Changing an antibody Fv against an acyl carrier protein, one variant at a time

The target is an acyl carrier protein from an unclassified Streptomyces.

Target sequence: MTMIANIDDLRAQIAGALEVEPEEVADEAHFTEELDFDSLMLLEVATRVEKKYGIPVDDVLVSGAQSLAELHAFVVSKTADESAA

Starting antibody, VH then VL, each numbered sequentially along its own chain: VH: EVQLVESGPALVKPTQTLTLTCSFSGFSVSATGFIMSWIRQPPGKALEWLALISDIFGIEYITYSSSLKTRLTISKDTSKSQVVLTMTNMDPVDTATYYCARNLFDRDTLSLYFDLWGRGTLVTVSS VL: QPVLTQPPSASGTPGQRVTISCSGSSSNFARLVISWYQQVPGTAPKLLIYGNNKRASGVPDRFSGSKSATSASLAISGLQSEDEADYYCAADGRKRNYMTVFGGGTKLTVL

Predicted starting complex, target first:
């Protein structure tokens, strides 16, 4: 089943990794400069994305997404490609 | 084969700064990154975690034991495959075997554990 | 920083099953993930169990881990003389003071 990524679902995953409220994760907030992302948080977020959307952890890490909006666009792109099959 | 080897002085005088090096081989720090910790064990006593450094795709994270954080600095030199711990103002109560250990991340529980330990190096703090 | 409590000692005879406990406060402990380490005297610790209940590679299946909301246990079935060692539980602390915390250790004697 193809899952359409909802940005608020992805916000919840990021907020869970940061242990903050979803409202603290603005769409354009820069992961490392504004949200204090570290490599352990990046790894946790990538793992949560893999579990929910089936995108390999390495693909998420290589994407270079720097914000929720960029990560969401990446996830939508990867899941849209799979829905065409 | 993955290996970790601790090196540093066996004897340190009180008030001096201890510098320990963990040399690692058998895994690349450039592809997936790494997570490494320092742990110590005073003679006949329990294990005590000291510090962690990670580097995943160039994003670094460092954290320290809260009781010792003002005395500890951990750093890395990826070109030498080394992690370095410094501990300032050494005291006889800091006499211990110091271990470096590799952390791995468990994807199921989203947690860290120590899958590989060095053999340890005994540091005695004595005047 | 969470405190992990282990009994200071445990004992058994060859062939028996022994359990070693690791506990903390119920609300805090329920969210922790436990790993277990064996330390033969004079050697470095060795991973036995991670992720609460998963055996590390090369660890015999007579070692097992379990976890509840208030405690964790390491069980050793078919006890052997080489199992005489110190055993430590550890927890992954990922809050603001995030660090690994070890229990005080349990000295297992094989009678």
């Amino acid at each position: 089943m193809t899952m359409i990524a909802n940005i608020d679902d992805l916000r919840a995953q990021i907020a869970g990794a940061l242990e903050v409220e979803p409202e603290e994760v603005a769409d354009e907030a820069h992961f490392t400069e504004e949200l204090d992302f570290d490599s352990l948080m990046l790894l946790e977020v990538a793992t949560r994305v893999e579990k929910k959307y089936g995108i390999p952890v390495d693909d998420v890490l290589v994407s270079g997404a720097q914000s929720l909006a960029e990560l969401h666009a990446f996830v939508v792109s990867k899941t849209a490609d799979e829905s065409a099959a | 084969e993955v290996q970790l080897v601790e090196s540093g002085p066996a004897l340190v005088k009180p008030t001096q700064t201890l510098t320990l090096t963990c040399s690692f081989s058998g895994f690349s720090v450039s592809a997936t990154g790494f997570i490494m910790s320092w742990i110590r064990q005073p003679p006949g006593k329990a294990l005590e975690w000291l510090a962690l450094i990670s580097d995943i795709f160039g994003i670094e994270y460092i954290t320290y034991s809260s009781s010792l954080k003002t005395r500890l600095t951990i750093s890395k030199d990826t070109s030498k495959s080394q992690v370095v711990l410094t501990m300032t103002n050494m005291d006889p109560v800091d006499t211990a075997t110091y271990y470096c250990a590799r952390n791995l991340f468990d994807r199921d529980t989203l947690s860290l554990y120590f899958d590989l330990w060095g053999r340890g190096t005994l540091v005695t703090v004595s005047s | 920083q969470p405190v992990l409590t282990q009994p200071p000692s445990a004992s058994g005879t060859p062939g028996q099953r022994v359990t070693i406990s690791c506990s903390g406060s119920s609300s805090n402990f329920a969210r922790l993930v436990i790993s277990w380490y064996q330390q033969v005297p004079g050697t470095a610790p060795k991973l036995l169990i991670y992720g609460n209940n998963k055996r590390a590679s090369g660890v015999p299946d007579r070692f097992s881990g379990s976890k509840s909301a208030t405690s964790a246990s390491l069980a050793i079935s078919g006890l052997q003389s080489e199992d005489e060692a110190d055993y430590y539980c550890a927890a992954d602390g990922r809050k603001r003071n995030y660090m690994t915390v070890f229990g005080g250790g349990t000295k297992l004697t094989v009678l």

Every structure, contact and ranking described here was computed, and none was measured in a laboratory.

The first variant carried one replacement in CDR-H3, VH F105Y. It was predicted to bind about as well as the starting design, which stayed the reference. F105 had rested against the target's L43 and T47, and Y105 did the same. Tyrosine keeps the aromatic ring and adds a hydroxyl, which probably gained little here because no new contact formed.

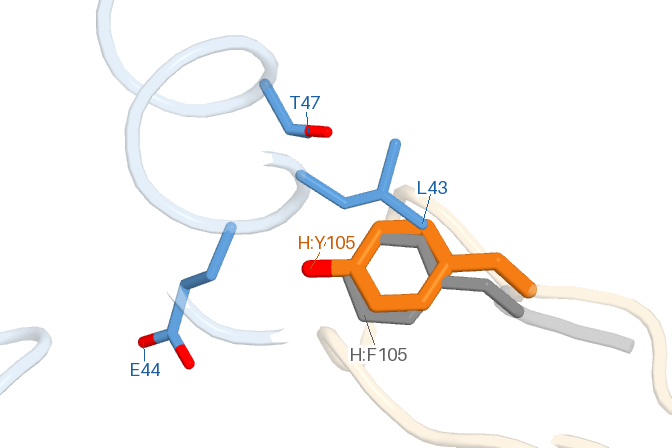
VH F105Y near the target's L43, E44 and T47, with the old side chain in gray, the new one in orange and the target in blue. These views use one predicted model apiece and draw its polar contacts as dashes; some don't hold up in repeat predictions, and the text doesn't count them.

The next variant carried VH D55Q, in CDR-H2. No real change in affinity was expected, and the reference was kept. Neither D55 nor Q55 held a lasting contact with the target. VL R96 came to lie against the target's M41, but this brought no predicted benefit.

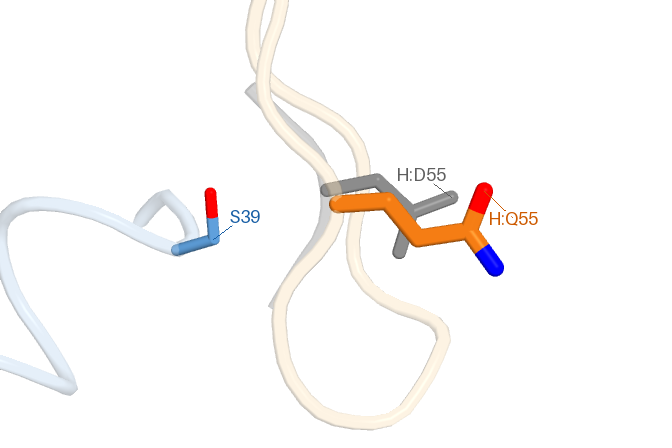
VH D55Q, with the target's S39 drawn.

A light-chain variant followed: VL Y98V, in CDR-L3. It was predicted to bind on a par with the reference, which again stood. Neither side chain had a lasting contact in these models, so swapping an aromatic residue for a small aliphatic one had little to disturb. VL R94 newly touched the target's L40.

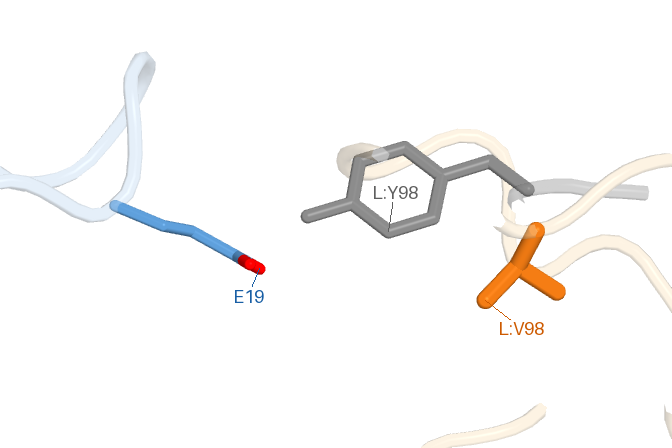
VL Y98V, with the target's E19 drawn.

The fourth variant joined VH F34L + I56F + F105Y + R107K, spanning all three heavy-chain CDRs. It was predicted to bind better and became the new reference. I56 had touched only the target's S39, while F56 also reached L42 and L43. Y105 now lay against L40 and L43, and its side chain hydrogen-bonded to the backbone of L43 and to T47. R107 had paired with E50, rested on T47 and V57, and hydrogen-bonded through its backbone to K51; K107 kept only the salt bridge to E50. Position 34 had no lasting contact either way. Nearby, VH I59 gained G64 and Q66, and VH Y61 gained T32. The larger hydrophobic surface at 56 may have contributed, but the four replacements were not separated.

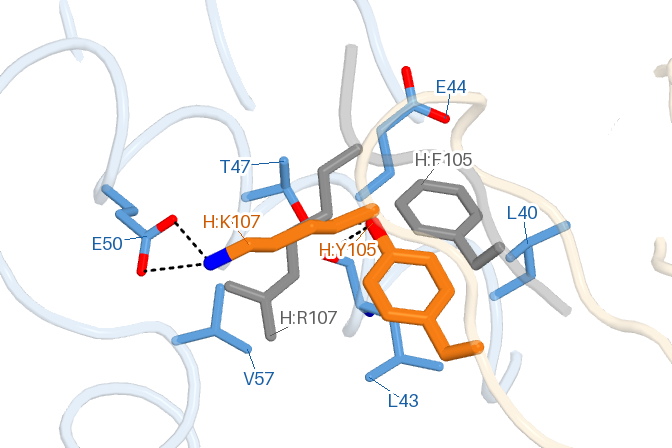
VH F105Y and R107K near the target's L40, L43, E44, T47, E50 and V57.

From that reference, the next variant combined VH F57I + Y61A + Y105K with VL N97H. It was predicted to bind worse, so the reference was unchanged. I57 kept L61 but lost V62. Y61 had touched T32, F37, D38, S39 and L42 and hydrogen-bonded to Q66; A61 kept D38 and S39, added L40, and lost the rest. K105 gave up the tyrosine's hydrogen bonds for a salt bridge to E44. VL N97 had only grazed D38 and M41, and H97 held nothing lasting. VL R31 also lost its salt bridge to E19. Alanine's small side chain probably could not replace the tyrosine's reach, though the group hides each replacement's share.

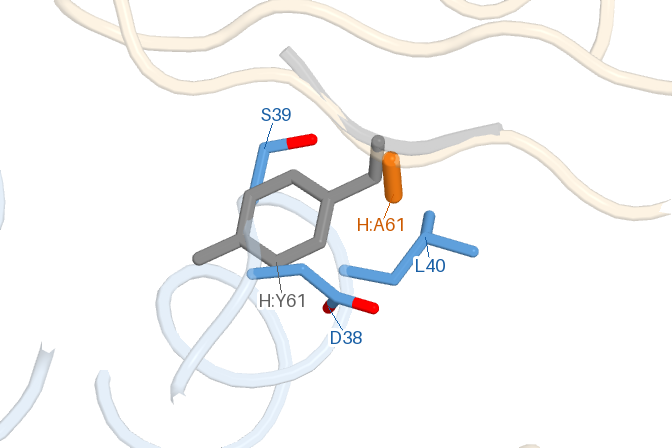
VH Y61A near the target's D38, S39 and L40, with the old binder laid onto the new pose.

VH G58I, in CDR-H2, was then tried alone. It was expected to reduce affinity, and the reference stayed. Position 58 touched nothing on the target before or after, but its neighbors suffered: I59 lost G64 and Q66, and Y61 lost T32. A bulky side chain where glycine had none may have disturbed the loop.

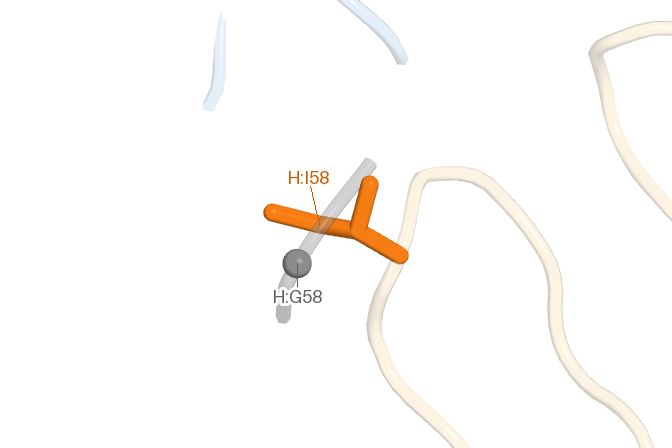
VH G58I, where no target residue is close enough to be drawn.

One position earlier in the same loop, the next variant made VH F57G. It was predicted to bind better and became the reference. F57 had rested against L61 and V62, whereas G57 only brushed L61, V62 and G64. F56 gained L61 and gave up S39. Removing the large side chain may have made room for F56 to take over the contact with L61.

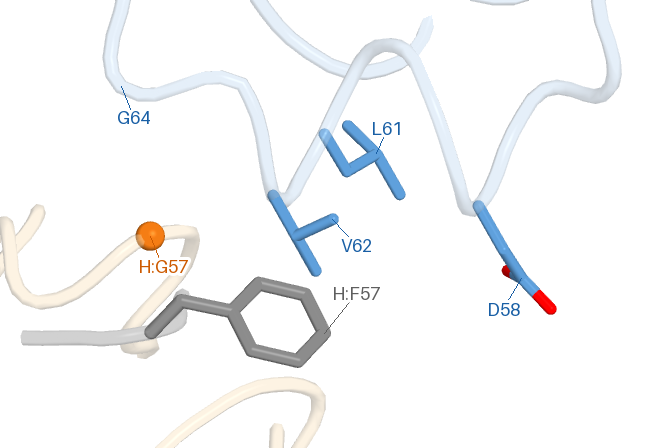
VH F57G near the target's D58, L61, V62 and G64.

The following variant changed that neighbor, with VH F56Y. It was predicted to bind worse and was not carried forward. F56 had lain against L42, L43 and L61; Y56 kept L43 and L61 but exchanged L42 for S39. I59 moved from G64 and Q66 to T32, D38 and S39, while Y61 lost T32. The added polar hydroxyl may suit this largely hydrophobic patch less well.

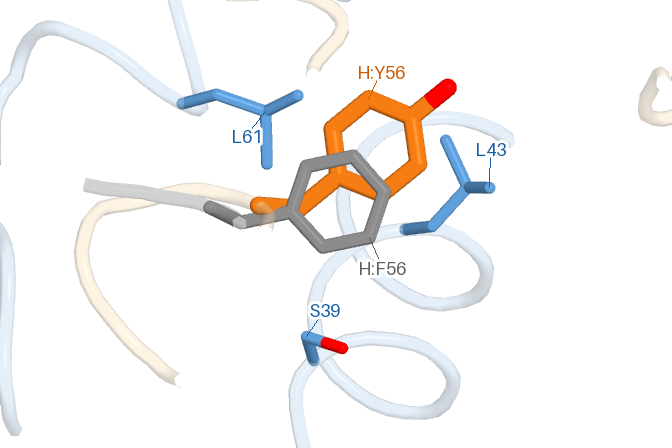
VH F56Y near the target's S39, L43 and L61, with the old binder laid onto the new pose.

Next came VH Y61N + L112I with VL R31K + D92Q. This variant was expected to hurt binding, and the reference remained. N61 kept only D38, losing the tyrosine's other contacts and its hydrogen bond to Q66. I112, in CDR-H3, merely grazed L40, where L112 had rested firmly. VL K31 lost the salt bridge to E19, and VL Q92 lost a slight touch on L40. The whole pose shifted, and I59 again left G64 and Q66. Asparagine's smaller side chain offers less surface than tyrosine, a likely handicap, but no single replacement can be blamed.

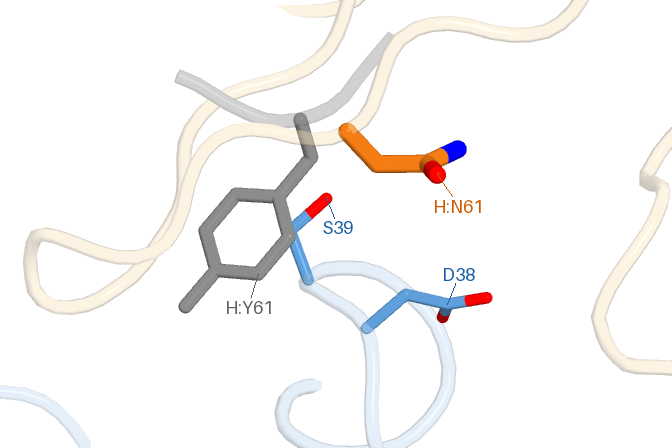
VH Y61N near the target's D38 and S39, with the old binder laid onto the new pose.

Another group followed: VH S54Q + F56W with VL R31Y + R94S. It too was predicted to bind worse, leaving the reference in place. Q54 touched S39 but lost the hydrogen bond that S54 had made to it. W56 gave up L43, kept L42 and L61, and added F31 along with hydrogen bonds to the backbone of V60 and L61. VL Y31 lost the salt bridge to E19, as expected of a side chain without arginine's positive charge. VL position 94 had no lasting contact either way. New contacts for tryptophan did not rescue the group.

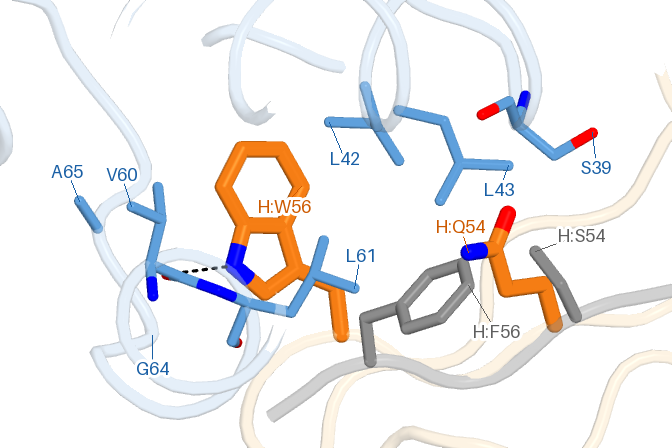
VH S54Q and F56W near the target's S39, L42, L43, V60, L61, G64 and A65.

The next variant held four heavy-chain replacements, I59L + L110I + S111P + D115A. It was predicted to bind far worse, and the reference stood. The model could not place this variant with confidence, so its new contacts cannot be read. In the reference, I59 lay against G64 and Q66, L110 against E44 and T47, and S111 grazed L40, while D115 touched nothing. Proline's rigidity in CDR-H3 is one possible cause among four.

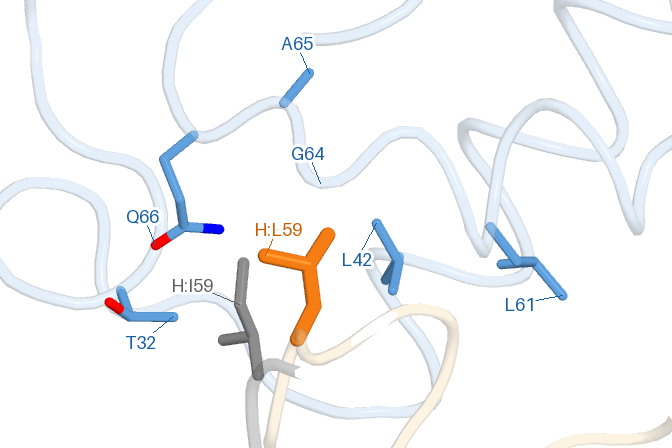
VH I59L, laid onto the earlier design's pose, with the target's T32, L42, L61, G64, A65 and Q66 drawn.

Position 56 was then revisited alone, with VH F56I. Affinity was predicted to be about the same, and the reference was retained. I56 kept L43 and L61 and traded L42 for S39. The pose shifted: I59 moved from G64 and Q66 to S39, Y61 swapped T32 for L40, and K107 added a backbone hydrogen bond to K51. Both side chains are hydrophobic, which may be why the exchange cost little.

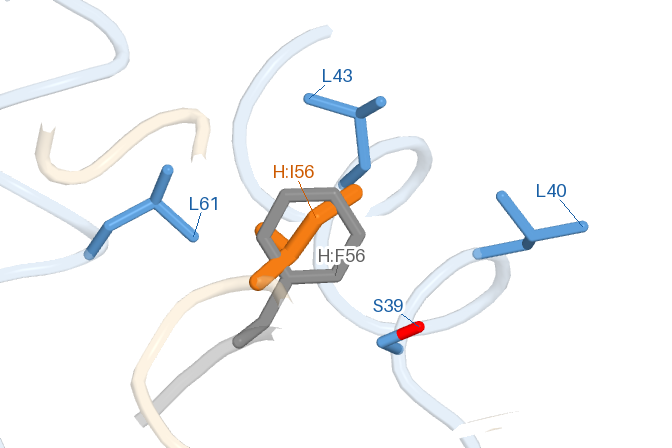
VH F56I near the target's S39, L40, L43 and L61, with the old binder laid onto the new pose.

VH D55Q, neutral on the starting design, was repeated on the current reference. This time it was predicted to bind better and became the new reference. Position 55 still had no lasting contact with the target, so the contacts do not explain the gain. The different result suggests that the surrounding replacements matter.

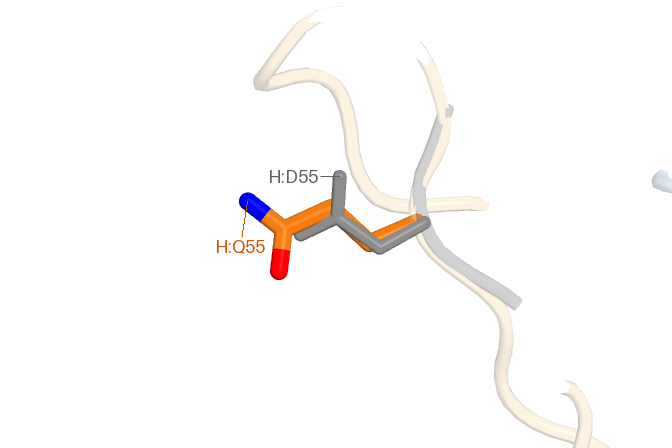
VH D55Q, where no target residue is close enough to be drawn.

The next group was VH Y105R + L110Q + S111D with VL Y98R. It was expected to reduce affinity greatly, and the reference was kept. Again no trustworthy pose emerged. At stake were Y105's contacts with L40, L43 and T47, L110's with E44 and T47, and those of VL Y98, which now touched L40 and hydrogen-bonded to D38 through its backbone. Putting charged or polar groups at largely hydrophobic contacts is a plausible cause, but the four cannot be separated.

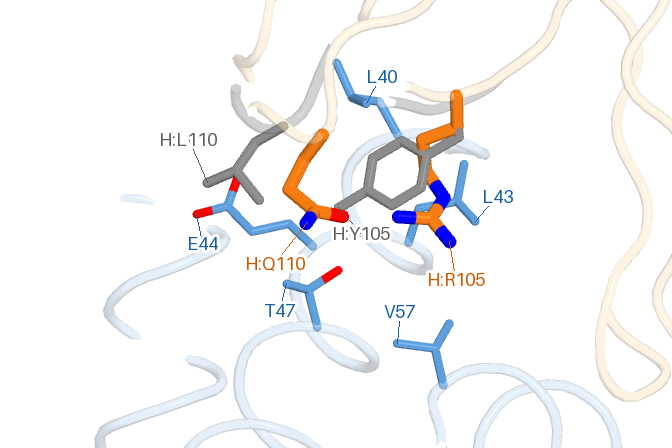
VH Y105R and L110Q, laid onto the earlier design's pose, with the target's L40, L43, E44, T47 and V57 drawn.

VH D115A, near the end of CDR-H3, was next tested alone. It was predicted to bind worse, so D115 stayed. Neither residue touched the target, yet VH T32 lost D58 and L61, and G57 lost a backbone hydrogen bond to L61. Losing the negative charge may have unsettled the loops indirectly.

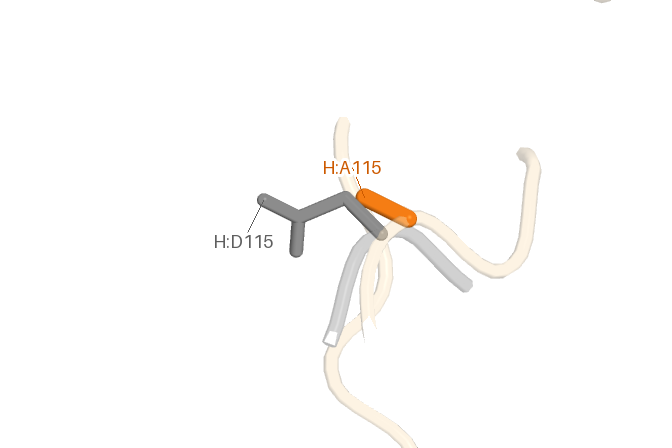
VH D115A, where no target residue is close enough to be drawn.

Another variant brought together VH Y105L + L110V with VL R31K + D92L. It was predicted to bind far worse, and the reference held. L105 kept L43 but lost L40 and both hydrogen bonds, which leucine's side chain cannot form. V110 kept E44 and exchanged T47 for L43. VL K31 preserved the salt bridge to E19 this time, and VL L92 still only grazed L40. Elsewhere, F56 lost L43 and G57 lost its backbone bond to L61.

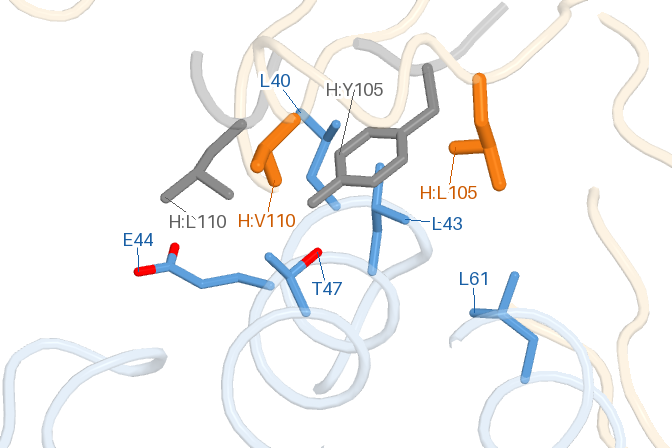
VH Y105L and L110V near the target's L40, L43, E44, T47 and L61.

That was the last trial. The best design overall is the reference set by the second D55Q variant, carrying VH F34L, D55Q, I56F, F57G, F105Y and R107K. It is predicted to bind far better than the starting design, though confidence in its modelled interface is only moderate.

Final antibody, VH then VL: VH: EVQLVESGPALVKPTQTLTLTCSFSGFSVSATGLIMSWIRQPPGKALEWLALISQFGGIEYITYSSSLKTRLTISKDTSKSQVVLTMTNMDPVDTATYYCARNLYDKDTLSLYFDLWGRGTLVTVSS VL: QPVLTQPPSASGTPGQRVTISCSGSSSNFARLVISWYQQVPGTAPKLLIYGNNKRASGVPDRFSGSKSATSASLAISGLQSEDEADYYCAADGRKRNYMTVFGGGTKLTVL

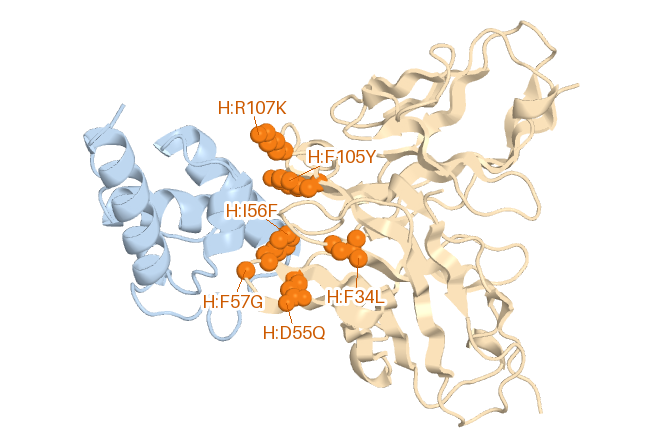
The whole final complex, with the target in pale blue, the binder in pale orange and the side chains that differ from the start as orange spheres.

The predictions favor a binder that covers the target's hydrophobic patch around L40, L42, L43 and L61 and also meets the polar and charged groups at its edges. At VH 56 they favor a hydrophobic side chain: phenylalanine and isoleucine ranked alike, while tyrosine alone did worse. Glycine suits VH 57 beside F56, and VH 58 should stay glycine. Y61 looks valuable for its broad contacts and its bond to Q66, since alanine and asparagine appeared only in losing groups. Y105 offers both a ring and hydrogen bonds; phenylalanine matched it in the starting design, whereas lysine, arginine and leucine came only in losing groups. L110 and L112 supply hydrophobic contact, and their substitutes also fared badly in company, so those lessons are tentative.

For charge, a positive residue at VH 107 can pair with the target's E50, and VL R31 with E19, where lysine held the bridge in one model and lost it in another. S54 contributes a hydrogen bond to S39. The predictions also advise against judging a position by contact alone: D115 touches nothing, yet replacing it was expected to hurt, and Q55 helped only in the later design. What to avoid, on this evidence, is bulk at VH 57 and 58, a tyrosine hydroxyl at VH 56, and, more cautiously, several simultaneous changes to CDR-H3.